Client: The target is a bacterial YlxR family protein: MSRRQEKKAPIRTCLGCGKKAEKQHFARLVVVNGQIAVDSQCRIAGRGAYCCRQEQCFRVLLKKERKLARALRCESLQWPDDRASLMNNVIKTEL

The starting nanobody, numbered sequentially, is: DVQLVESGGGLVQPGGSLRLSCAASESIVSEYFMAWYRQGPGEQRELVAVILLDGTPKYADSVKGRFTISRDNAKNMVYLLMSNLRPEDTAVYYCNRLRFDPWGQGTQVTVSS

The predicted pose of the binder on its target:
């Protein structure tokens, strides 16, 4: 039997750089109580935005808050007080 | 463009220690994940250590317990303290922002009796 029959995850687009890949390659960003959070388990209801797990892409989102807010369909967008903790959850170090 | 200058390499005996330094031309050390990589002869460059924005260090298994990454944000410097060096640590060592181009010239570390 060919292993080709294994289902692949849905394709998503990085909001930072436009790369298309299976969604597990990205961090999923959502809004919880008006604040941006990382949805590591992909279980939080609502609109998500996807981003490569690299600083370059995440920093684009930091600069383009209106683009991110429109992708998340929220009227107000707040970053958590501890942005460093958020970035640690978004950025993959491979170590 | 950001420029990175690595220094502190040299020839040491097995079991020895070295402290590598990395000077950045811009104030990036406090704003980015900073990392050390190394490249041995005929090998691909590999990630050795990273220091996160909150100062949390992470290490490759091959150097864990022997290497310490640190930084001085005011001086825009990153360091790698290497202890109990082994012949397999022989490589050119590079510092950079995590997965960014371009690279500095690196600094050679040679561990040999």
């Amino acid at each position: 039997m060919s292993r080709r029959q294994e289902k692949k995850a849905p394709i998503r687009t990085c909001l930072g750089c436009g790369k298309k890949a299976e969604k597990q390659h990205f961090a999923r960003l959502v809004v919880v109580n008006g604040q941006i959070a990382v949805d590591s388990q992909c279980r939080i209801a609502g609109r998500g935005a996807y981003c490569c797990r690299q600083e370059q892409c995440f920093r684009v989102l930091l600069k383009k808050e209106r683009k991110l807010a429109r992708a998340l369909r929220c009227e107000s967008l707040q970053w958590p007080d501890d942005r460093a903790s958020l970035m640690n959850n978004v950025i993959k170090t491979e170590l | 463009d950001v420029q990175l200058v690595e220094s502190g390499g040299g020839l040491v005996q097995p079991g020895g220690s070295l402290r590598l330094s990395c000077a950045a031309s811009e104030s990036i050390v406090s704003e980015y994940f900073m990392a050390w990589y190394r490249q041995g002869p005929g090998e691909q460059r590999e990630l050795v250590a990273v220091i996160l924005l909150d100062g949390t260090p992470k290490y490759a298994d091959s150097v864990k317990g022997r290497f310490t990454i640190s930084r001085d944000n005011a001086k825009n410097m990153v360091y790698l303290l290497m202890s109990n060096l082994r012949p397999e640590d022989t490589a050119v060592y590079y510092c950079n922002r995590l997965r960014f181009d371009p690279w500095g010239q690196g600094t050679q570390v040679t561990v040999s009796s």

Consultant: Every structure and binding effect here is computed, not measured.

Client: Is weaker binding predicted from Tyr32His, Asp54Thr and Phe100Tyr together?

Consultant: No, better binding is predicted, and this becomes the current lead. In CDR1, His32 keeps tyrosine's contacts with target Glu55 and Arg59 and adds a hydrogen bond to Glu55. In CDR2, Thr54 retains aspartate's hydrogen bond to target Asn88 while also nestling against it and Ala84. In CDR3, Tyr100 rests on target Glu55 and Gln56, as phenylalanine did. Elsewhere, binder Leu53 gains a backbone hydrogen bond to target Asn88, and binder Arg99 trades a bond to target Arg53's backbone for a salt bridge with Glu94. No single mutation can take the credit.

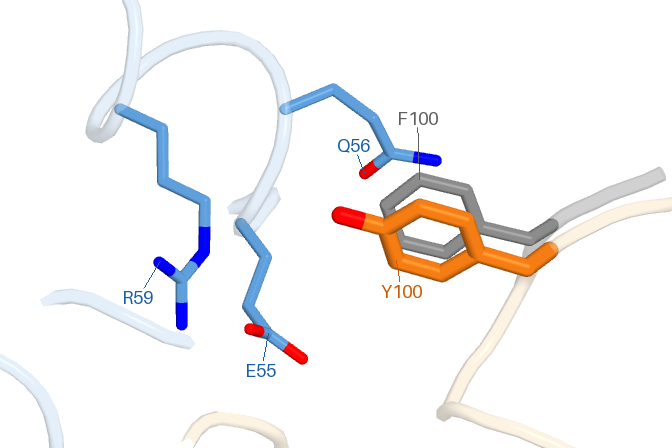
Phe100Tyr beside target Glu55, Gln56 and Arg59, with the old side chain gray, the new orange and the target blue. In every panel, a dashed line is a polar contact in that particular model; a bond that most other predictions lack is treated as absent in the text.

Client: Could Leu52Phe, Leu98Tyr and Tyr100Gly give the current lead a tighter hold?

Consultant: No, a far looser hold is predicted, with no reliable bound arrangement. The lead's Leu52 touches target Asn88, and its Leu98 touches target Thr93. Aromatic rings may crowd both spots, while glycine removes the ring lying against target Glu55 and Gln56.

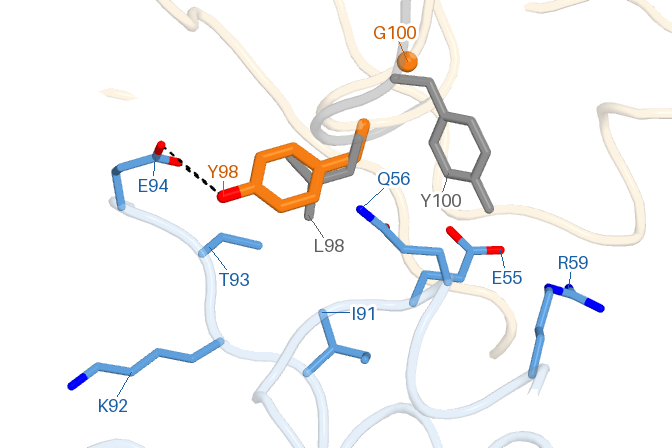
Leu98Tyr and Tyr100Gly near target Glu55, Gln56 and Thr93.

Client: Judge Phe33Tyr, Leu98Ile and Tyr100Phe: does binding drop?

Consultant: Yes, it drops steeply in the prediction, leaving the placement uncertain. The starting binder accommodated Phe100, so I suspect the others. Binder Phe33 sits against target Asn88, Ile91 and Thr93, where an added hydroxyl may not fit, and isoleucine shifts the branching that faces Thr93.

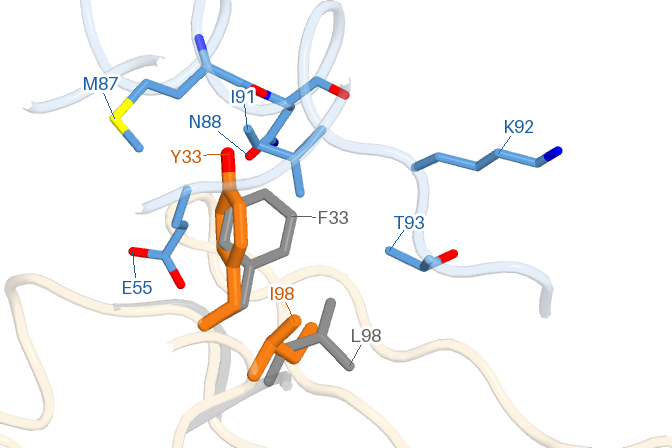
Phe33Tyr and Leu98Ile, overlaid on the lead's pose, near target Asn88, Ile91 and Thr93.

Client: What's the effect of Glu31Gly, His32Tyr and Arg99Asn?

Consultant: Negative, and strongly so in the model, which finds no convincing complex. Binder Arg99 hydrogen-bonds to the backbone of target Lys92 and pairs with Glu94; asparagine lacks that reach and charge. Tyr32 undoes the histidine, and glycine may loosen the backbone that bonds to target Arg59. Any could contribute.

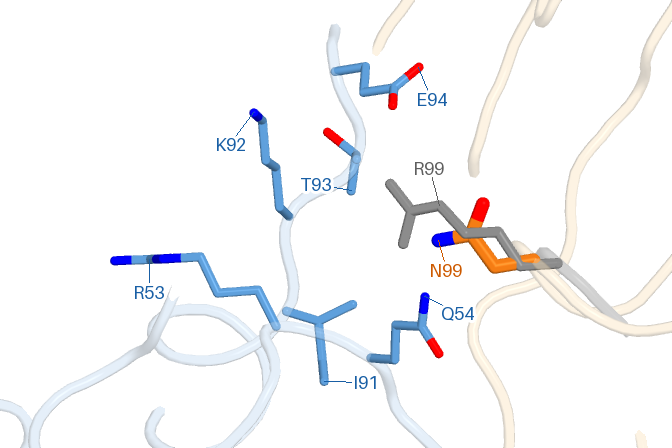
Arg99Asn near target Gln54, Lys92 and Glu94.

Client: Would Phe33Tyr, Tyr59Phe and Leu98Val hurt how the binder sticks?

Consultant: Yes, they're predicted to hurt badly, and the docking becomes unreliable. Binder Tyr59 only grazes target Leu95, so likelier causes are the hydroxyl at 33 or the shorter valine falling away from target Thr93.

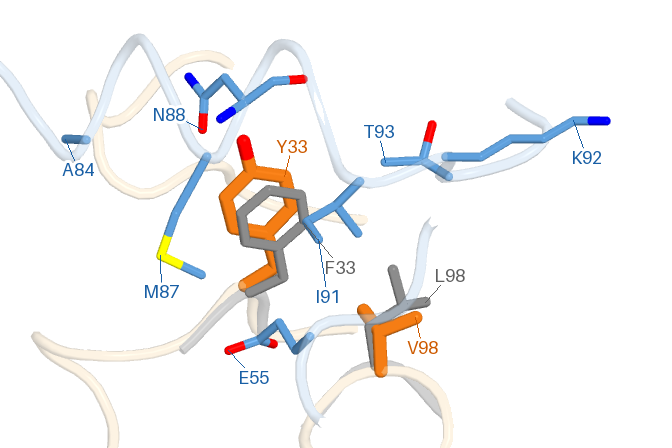
Phe33Tyr and Leu98Val, overlaid on the lead's pose, near target Asn88, Ile91 and Thr93.

Client: Would one expect the Leu53Val variant to bind less well than the current lead?

Consultant: No, comparable binding is expected, and the lead stays. Valine still meets Ala84 and Met87 on a target helix, though the backbone hydrogen bond to Asn88 goes. A smaller nonpolar group apparently suffices.

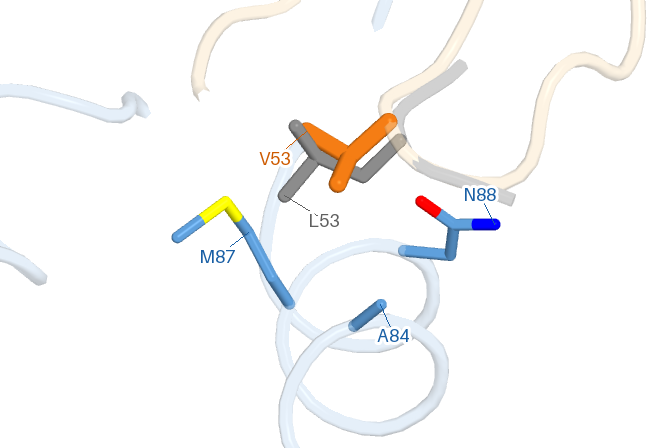
Leu53Val beside target Ala84, Met87 and Asn88.

Client: Could Val50Asn tighten the hold?

Consultant: No, the computed hold is much looser, with no dependable pose. Binder Val50, in CDR2, lies against target Thr93 and Leu95. An amide there probably gives up water without finding hydrogen-bond partners in return.

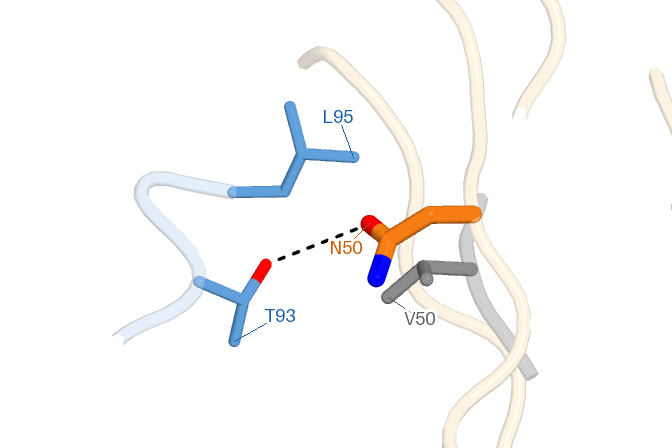
Val50Asn beside target Thr93 and Leu95.

Client: Judge Phe33His, Thr54Leu and Leu98Tyr: does binding fall?

Consultant: Yes, predicted binding falls sharply, and no clear pose emerges. Histidine brings polarity next to target Ile91, leucine lacks threonine's hydroxyl for bonding with target Asn88, and tyrosine adds bulk by Thr93. Their effects can't be separated.

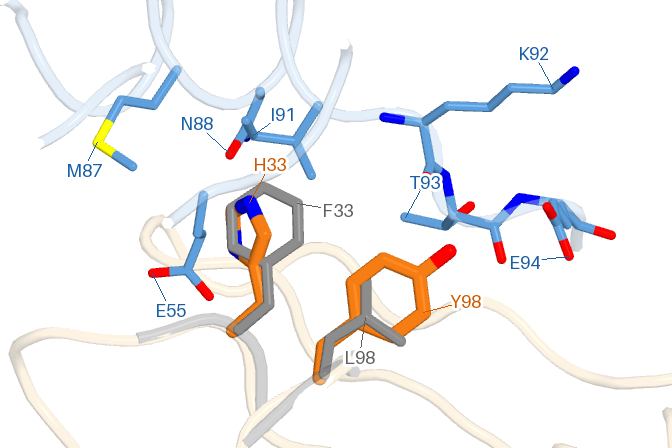
Phe33His and Leu98Tyr, overlaid on the lead's pose, near target Asn88, Ile91 and Thr93.

Client: What do Thr54Ser, Tyr59Ile and Arg99Tyr do to binding?

Consultant: Negative, heavily so by prediction, with no trustworthy placement. Serine keeps a hydroxyl but drops a methyl near target Ala84, and binder position 59 is peripheral. Losing arginine's links to target Lys92 and Glu94 is my main suspect, though it isn't isolated.

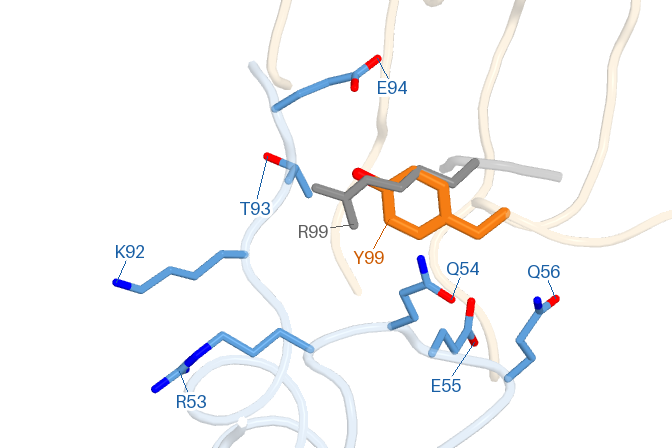
Arg99Tyr near target Gln54, Lys92 and Glu94.

Client: Would Leu53Arg hurt the binder's grip?

Consultant: Yes, it's expected to hurt greatly, leaving no well-defined complex. Target Ala84 and Met87 form a nonpolar patch that accepts leucine or valine but probably not a long, charged side chain.

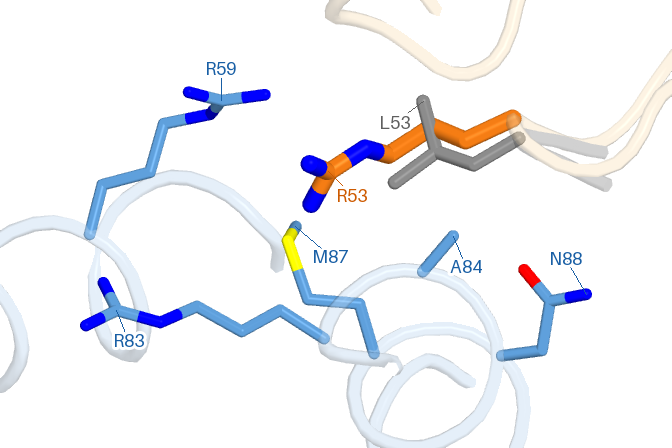
Leu53Arg, overlaid on the lead's pose, near target Arg83, Ala84 and Met87.

Client: Is weaker binding predicted with Tyr59Arg?

Consultant: No, similar binding is predicted, so the lead is unchanged. Either side chain merely brushes target Leu95, suggesting this CDR2 position contributes little.

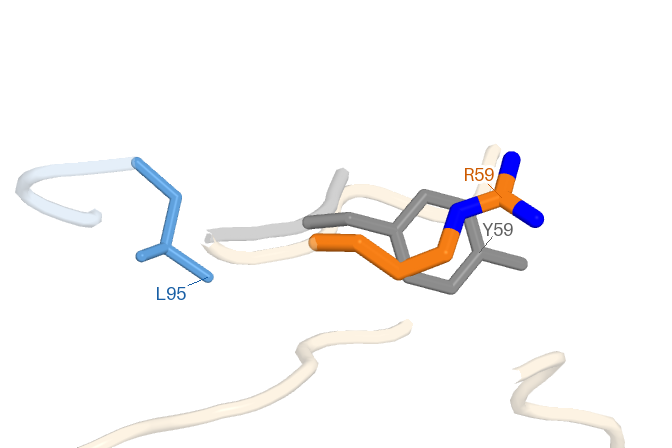
Tyr59Arg beside target Leu95.

Client: Could Phe33Tyr, Leu53Val and Tyr100Arg strengthen the hold?

Consultant: No, the modelled hold is far weaker and the pose unresolved. Val53 was tolerated alone, which points to the hydroxyl near target Ile91 or the loss of the ring against target Glu55 and Gln56. Every Tyr33 variant so far fares poorly, but always alongside other mutations.

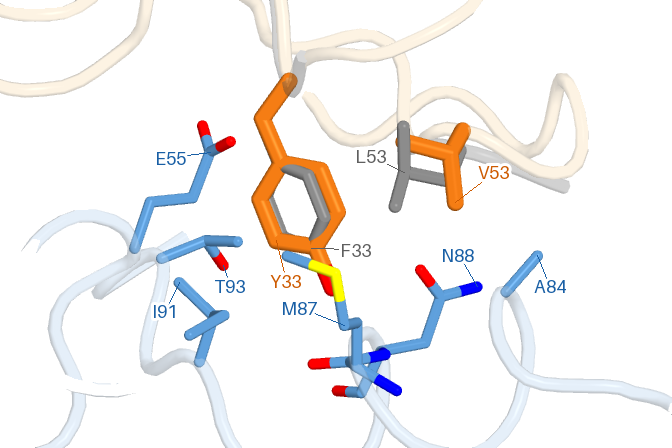
Phe33Tyr and Leu53Val, overlaid on the lead's pose, near target Ala84, Met87 and Ile91.

Client: Judge Leu98His: does binding drop?

Consultant: Yes, computed binding plunges, with no credible docking. This mutation isolates binder position 98, where leucine touches target Thr93. A flat, polar ring seems a poor substitute. Since the isoleucine, valine and tyrosine combinations also fared badly, leucine's particular shape may matter.

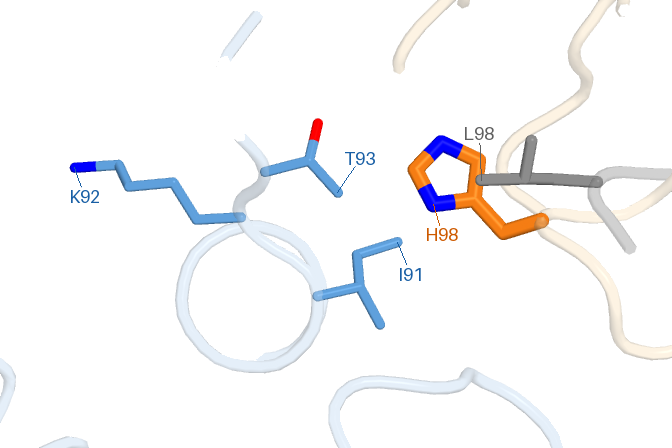
Leu98His near target Ile91, Lys92 and Thr93.

Client: What's the effect of Leu53Ala?

Consultant: Neutral in the prediction, and it isn't carried forward. Like valine, alanine keeps contact with target Ala84 and Met87 but loses the backbone bond to Asn88. Filling this spot appears less important than avoiding arginine's bulk or charge.

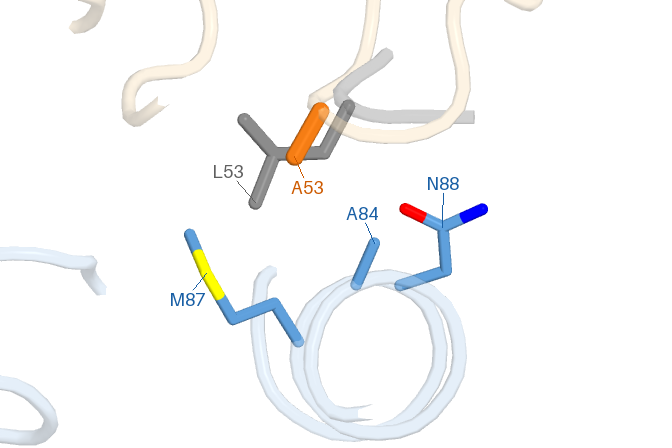
Leu53Ala beside target Ala84, Met87 and Asn88.

Client: Would Leu52Asn hurt how the binder sticks?

Consultant: No, it should help greatly, according to the prediction, and it becomes the current lead. Asparagine rests against target Asn88 just as leucine did, with no new hydrogen bond evident, so the contacts don't explain the gain. A compact amide may simply suit that polar neighbor better than leucine or the phenylalanine tried in combination.

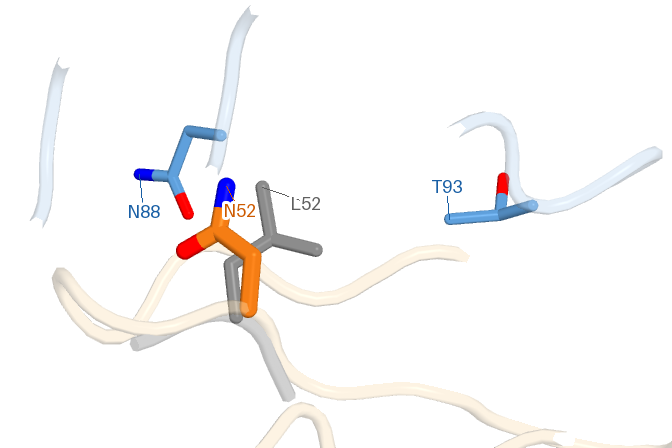
Leu52Asn near target Asn88 and Thr93.

Client: Would one expect the Tyr100Pro variant to bind less well than this new lead?

Consultant: Yes, much weaker binding is predicted, without a settled pose. Proline removes the broad ring lying against target Glu55 and Gln56, and its rigid backbone may distort CDR3 beside binder Arg99.

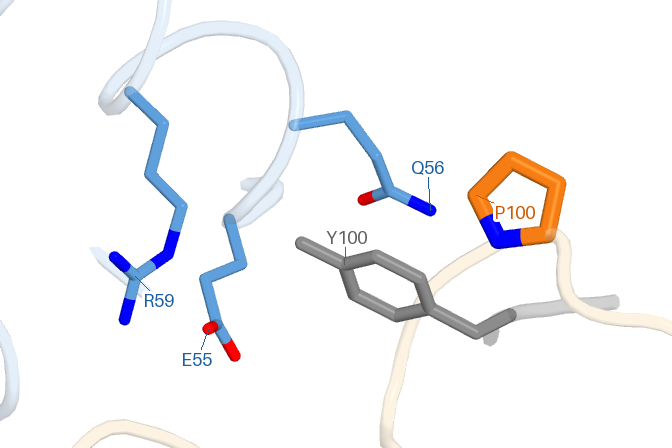
Tyr100Pro, overlaid on the lead's pose, near target Glu55, Gln56 and Arg59.

Client: Which design comes out best overall?

Consultant: The one carrying Tyr32His, Leu52Asn, Asp54Thr and Phe100Tyr. It is predicted to bind far better than the start, with moderate confidence in its interface. Its sequence is: DVQLVESGGGLVQPGGSLRLSCAASESIVSEHFMAWYRQGPGEQRELVAVINLTGTPKYADSVKGRFTISRDNAKNMVYLLMSNLRPEDTAVYYCNRLRYDPWGQGTQVTVSS

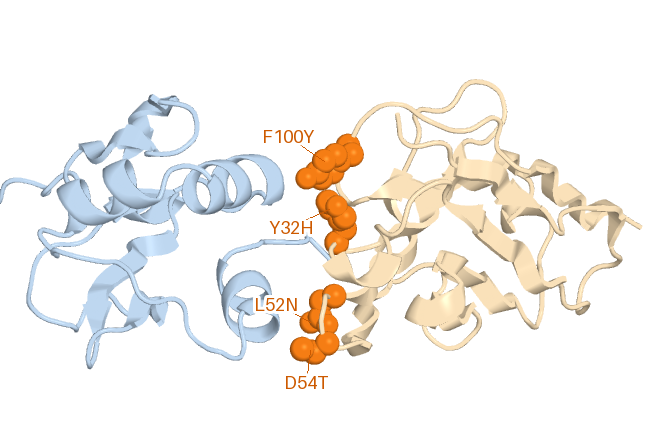
The final complex, with the target pale blue, the binder pale orange and the mutated side chains as orange spheres.

Client: What does this target want from a binder?

Consultant: Against the target's Ile91 to Leu95 loop, the predictions favor nonpolar binder residues: Val50, Leu98 and probably Phe33. They also appear to favor Arg99, which reaches the backbone of target Lys92, although its salt bridge is absent from the final model. Around target Asn88, they favor compact polar side chains, most clearly Asn52, alongside Thr54. Beside target Glu55 and Gln56, they favor an aromatic ring at 100, with His32 bonding to Glu55; the evidence for His32 and Thr54 comes only from combinations.

Binder position 53 accepts leucine, valine or alanine, and 59 takes tyrosine or arginine. Avoid asparagine at 50, arginine at 53, histidine at 98 and proline at 100, each predicted to weaken binding severely on its own.